# Substitutions in a nanobody designed against proteasome assembly chaperone 3

The target is proteasome assembly chaperone 3 from Percomorphaceae.

Target sequence: MREVEDATCKMSSLDTVIKSRQKENEINGILTQVVCTEFSNYIFVVLTQYGKIGSLISITPDSRSTDISTPTFSTKVLLGKDEPLTHVCAKNLATFVSQEASNRPVLLGLALKDSSIDAIKQMKELIRSCQVW

Starting nanobody, numbered sequentially along the chain: EVQLQESGGGLVQAGGSLRLSCAASGRTDRIVTMGWFRQAPGKEREFVAEIGLLSGGTYYADSVKGRFTISRDNAKNTVYLQMNSLKPEDTAVYYCAAIARGSTDFDYWGQGTQVTVSS

All structures and binding outcomes here are computed predictions, and none has been tested by experiment.

Variant 1. L54K+I99H is predicted to bind much worse than the starting design. Binder L54, in CDR2, makes a backbone hydrogen bond to target E24 and rests against both E24 and L31, while I99, in CDR3, only grazes target K23 and N25. The variant has no reliable modelled pose. Trading leucine for lysine may spoil the hydrophobic contact with L31, but either substitution could be responsible. The starting design remains the current lead.

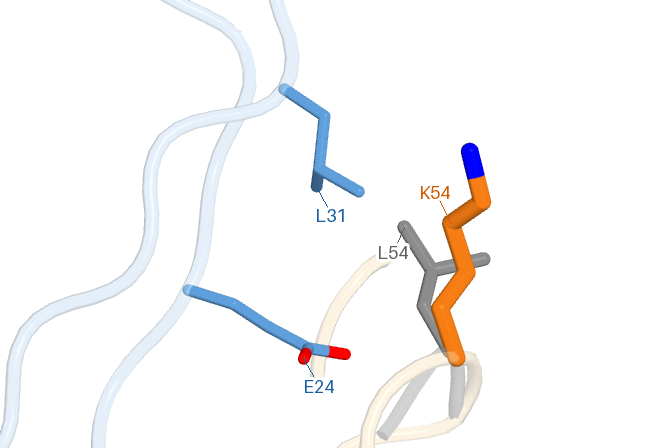
L54K near target E24 and L31, with the variant laid onto the earlier pose, the old side chain in gray, the new in orange and target residues in blue. These views use one predicted model apiece and draw its polar contacts as dashes; the description keeps to bonds found in a majority of the models.

Variant 2. With Y59W, predicted binding is much weaker. The binder's CDR2 tyrosine lies against target S20 and R21, on a strand. Tryptophan keeps the aromatic character but is larger and lacks the hydroxyl, and in this background the complex cannot be placed with confidence. There are no dependable new contacts from which to read a cause, and Y59 stays.

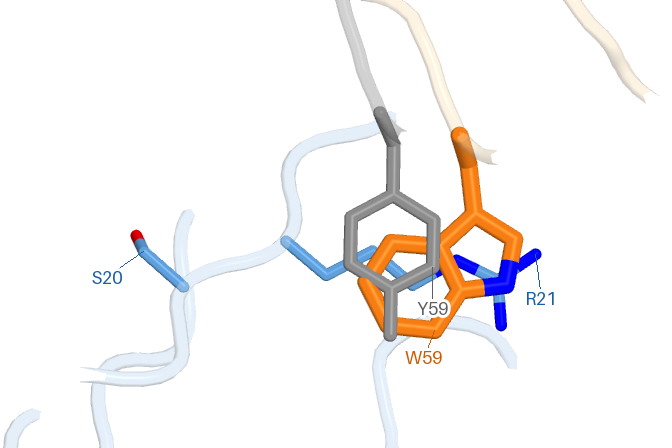
Y59W shown with target S20 and R21.

Variant 3. G57H leaves predicted affinity about the same. Glycine at this CDR2 position is at the fringe of contact with target Q22, whereas histidine lies against Q22 and hydrogen-bonds to its backbone. Meanwhile, binder S55 loses its hydrogen bond to Q22, and Y59 its contact with target S20. The gains and losses plausibly cancel, so the substitution is not kept.

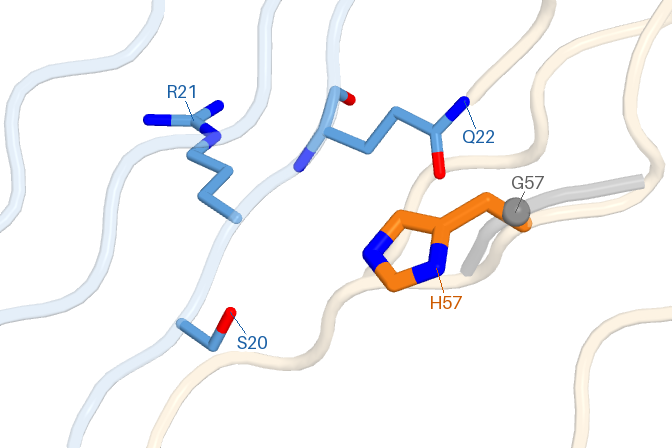
G57H shown with target S20, R21 and Q22.

Variant 4. R101I is predicted to bind better. In CDR3, the binder's arginine both packs against target E26 and forms a salt bridge with it. Isoleucine retains the packing alone. An exposed salt bridge can be worth little once the costs of shedding water and ordering a long side chain are paid, so a compact, branched residue may cover E26 more economically. This variant becomes the current lead.

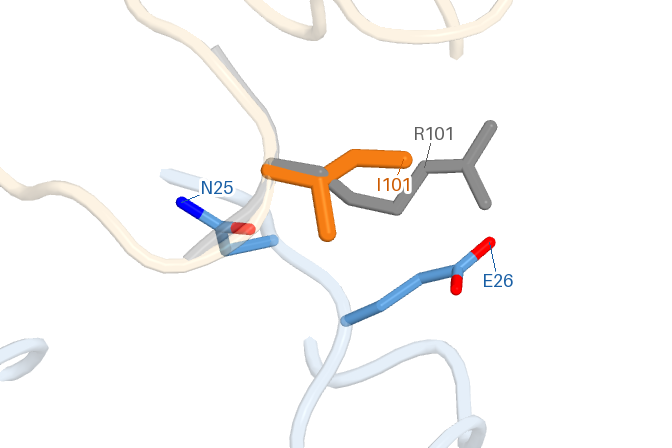
R101I near target N25 and E26, with the old binder laid onto the new pose.

Variant 5. Y59W+D105R has a positive predicted effect. Where the binder's tyrosine reached target S20 and R21, tryptophan also covers the loop residues K19 and V132, although binder S55 gives up its hydrogen bond to target Q22. Position 105, in CDR3, has no persistent contact with the target as either aspartate or arginine. The broader ring is an appealing explanation, yet Y59W alone was strongly unfavorable in variant 2. Its effect seems to depend on I101, R105 or both, and the gain cannot be assigned to one substitution. Both are carried into the current lead.

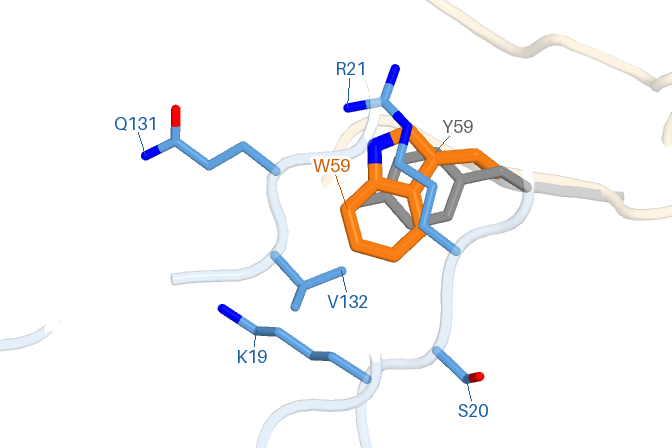
Y59W shown with target K19, S20, R21, Q131 and V132.

Variant 6. Predicted affinity is much lower for W59Y+I101R. Binder position 59 falls back to target S20 and R21, losing K19 and V132, while position 101 regains its salt bridge with target E26. That ion pair evidently does not compensate, though the two reversions cannot be weighed separately. The variant amounts to the starting design with D105R, so R105 alone does not reproduce the progress so far. The current lead keeps W59 and I101.

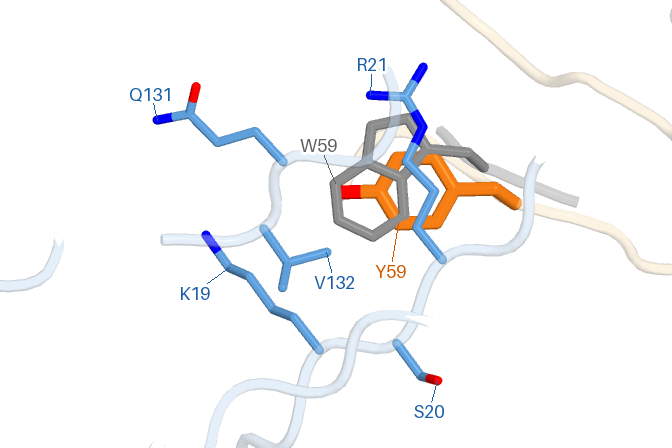
W59Y shown with target K19, S20, R21, Q131 and V132.

Variant 7. For T104E, the predicted effect is strongly negative. In the current lead, this CDR3 threonine sits against L126 and S129 on a target helix. With glutamate, no trustworthy pose emerges. A longer, charged side chain is probably a poor match for a close contact with leucine, and nearby target E125 could add repulsion. T104 is retained.

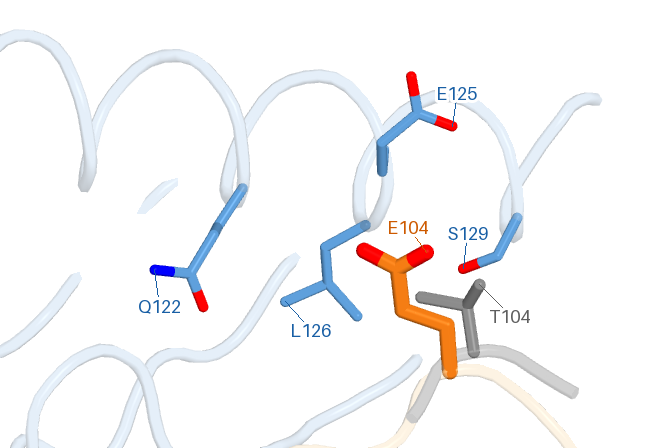
T104E shown with target Q122, E125, L126 and S129.

Variant 8. S55K is predicted to bind much worse. The binder's CDR2 serine holds target E24 with two kinds of hydrogen bond, one involving backbone and one from its side chain. Lysine keeps only the backbone bond, and neighboring binder L53 loses its own backbone bond to E24. Despite the complementary charges, no salt bridge appears. The short hydroxyl seems to fit a local geometry that a long amine cannot, and S55 stays.

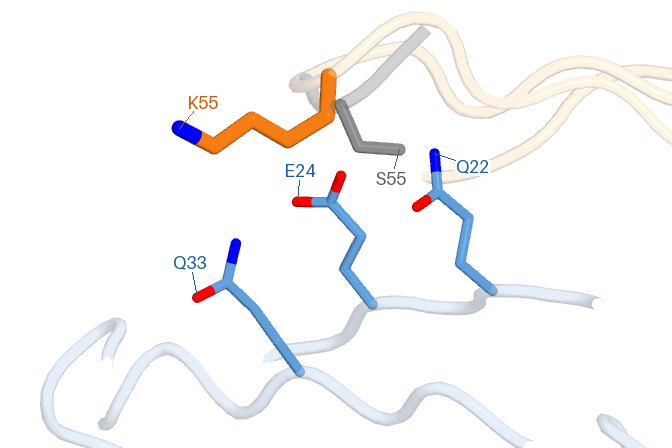
S55K shown with target Q22, E24 and Q33.

Variant 9. G102L makes predicted binding much weaker. Binder G102 belongs to a stretch of CDR3 that forms backbone hydrogen bonds with target N25. The leucine variant has no dependable pose. Glycine allows a close approach and backbone angles that other residues disfavor, so a bulky side chain may crowd the target or distort the loop. The current lead is unchanged.

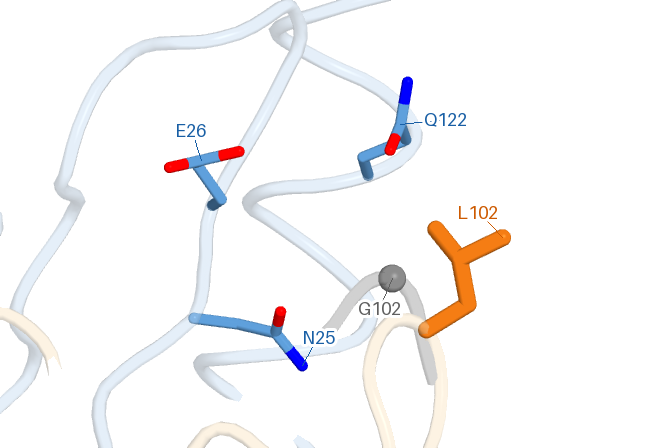
G102L shown with target N25, E26 and Q122.

Variant 10. Predicted affinity is higher with L53K. Leucine and lysine at this CDR2 position make the same backbone hydrogen bond to target E24. Elsewhere, binder L54 stops packing against E24, and A100 loses its backbone bond to target N25. These contacts do not explain the gain. A positive charge near E24, or removal of an exposed hydrophobic group, might help, but no salt bridge is modelled. K53 joins the current lead.

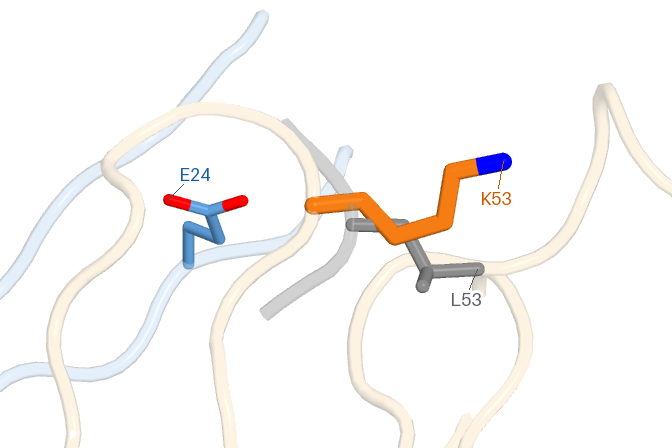
L53K shown with target E24.

Variant 11. S103T produces essentially no change in predicted binding. Both residues give the binder's CDR3 a backbone hydrogen bond to target N25, and in the variant binder G57 gains a backbone bond to target Q22. An interaction made through the main chain can reasonably survive one extra methyl group. With no clear advantage from threonine, the current lead keeps S103.

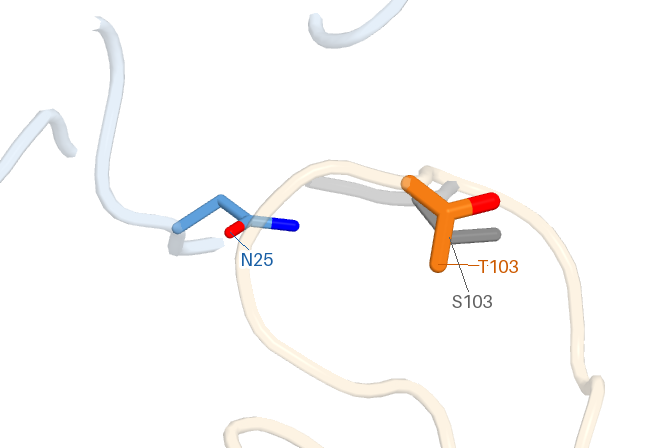
S103T shown with target N25.

Variant 12. The predicted effect of G52D is strongly negative. Binder G52, in CDR2, makes only glancing contact with target E24, yet aspartate there leaves the pose uncertain. The substitution would add both bulk and a negative charge beside a glutamate, and it could also strain the loop that hydrogen-bonds to E24. A residue with little direct contact may thus matter for the room it leaves. G52 is retained.

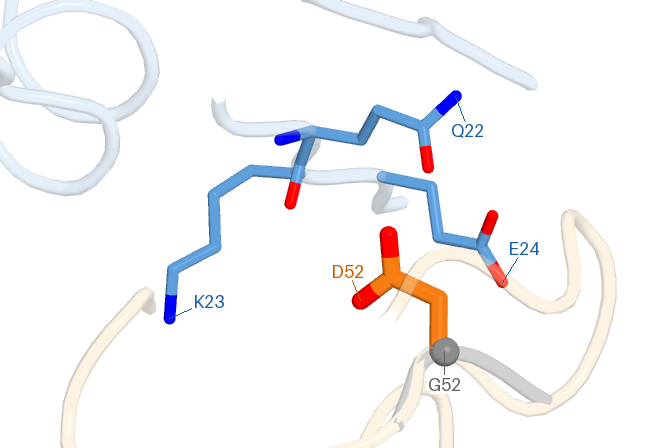
G52D near target Q22, K23 and E24, with the variant laid onto the earlier pose.

Variant 13. V32G gives much lower predicted affinity. The binder's CDR1 valine rests against target N25, the residue that CDR3 engages through its backbone. With glycine, the model finds no convincing arrangement of the complex. Removing the branched side chain probably leaves a gap next to N25 and may loosen the surrounding loops. V32 stays.

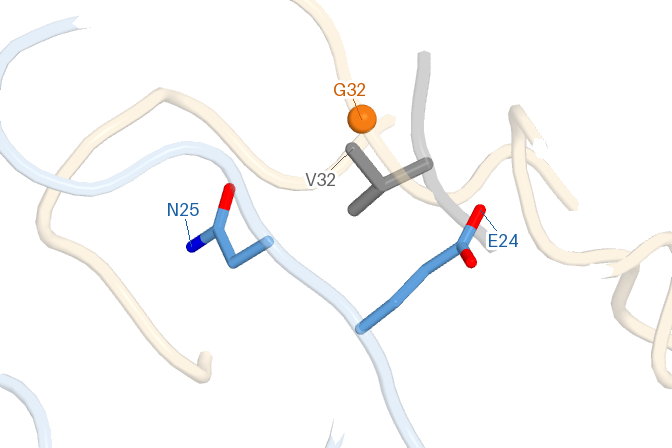
V32G shown with target E24 and N25.

Variant 14. T104R is predicted to bind much worse. The binder's threonine now contacts E125, L126 and S129 on the target helix. Arginine could in principle pair with E125, but the variant yields no reliable pose. Since glutamate fared similarly in variant 7, the sign of the charge is unlikely to be the whole problem. The site appears to suit a small, neutral residue, and T104 is kept.

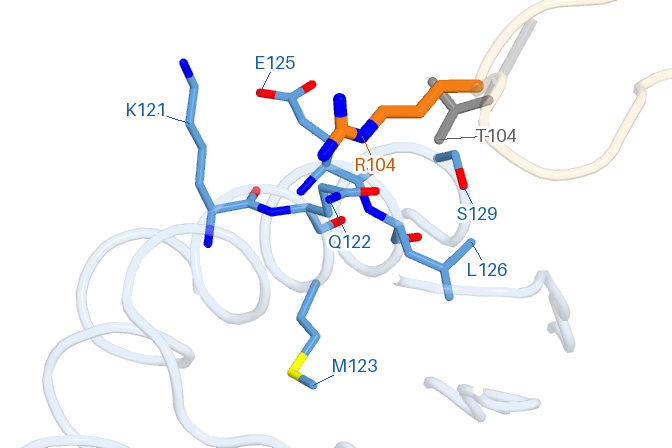
T104R near target K121, Q122, M123, E125, L126 and S129, with the variant laid onto the earlier pose.

Variant 15. With L54V+S55P, predicted binding is much weaker. Binder L54 had a backbone hydrogen bond to target E24 and a hydrophobic contact with L31, whereas the shorter valine merely brushes target Q22, E24 and Q33. Proline, which has neither a hydroxyl nor a backbone NH, replaces the bonds from S55 to E24 with a backbone bond to Q22. Binder A100 regains its bond to target N25. The loss of CDR2's hold on E24 probably outweighs these additions, although the substitutions are not tested separately. Neither is kept.

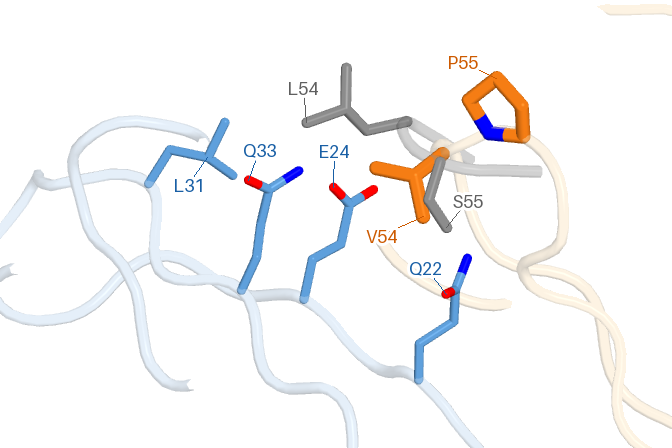
L54V+S55P shown with target Q22, E24, L31 and Q33.

The best design overall is variant 10, which carries L53K+Y59W+R101I+D105R. It has a confidently modelled interface and is predicted to bind much better than the starting design.

Final sequence: EVQLQESGGGLVQAGGSLRLSCAASGRTDRIVTMGWFRQAPGKEREFVAEIGKLSGGTWYADSVKGRFTISRDNAKNTVYLQMNSLKPEDTAVYYCAAIAIGSTRFDYWGQGTQVTVSS

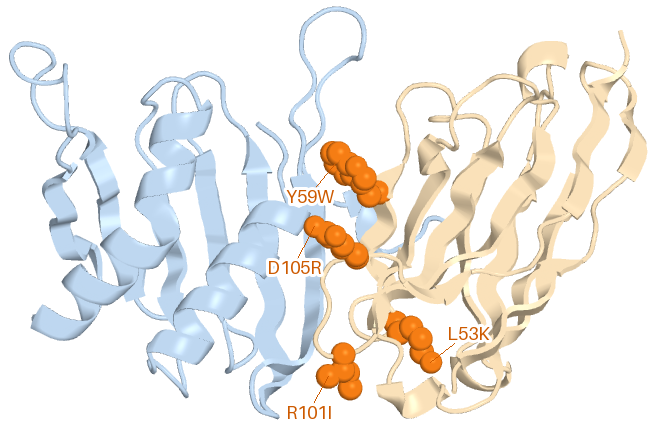
The final complex, with the target in pale blue, the binder in pale orange and side chains that differ from the start as orange spheres.

The predictions favor a binder that grips the target's strand residues E24 and N25 with closely fitted loops. Binder K53, L54 and S55 make backbone hydrogen bonds to E24, with the serine hydroxyl adding another bond and the leucine reaching target L31. Lysine is preferred to leucine at 53, for reasons the contacts leave open. Binder G102 and S103 bond to target N25, with V32 packed alongside. Glycine is favored at 52 and 102, while 103 accepts serine or threonine.

Around this core, the predictions favor isoleucine at binder position 101 against target E26, and small, neutral threonine at 104 against target E125, L126 and S129. Tryptophan at 59 spans target K19, S20, R21 and V132, but is favored only in the company of I101 and R105. Binder E50, never varied, forms salt bridges with target R21 and K23. The changes to avoid are bulk or charge at the two glycines, long charged residues at 55 or 104, removal of the side chain at 32, and replacements that disrupt the bonds to E24. An opposite charge on the target is not reason enough to add a charged residue, since predicted binding here appears to depend more on shape and backbone fit.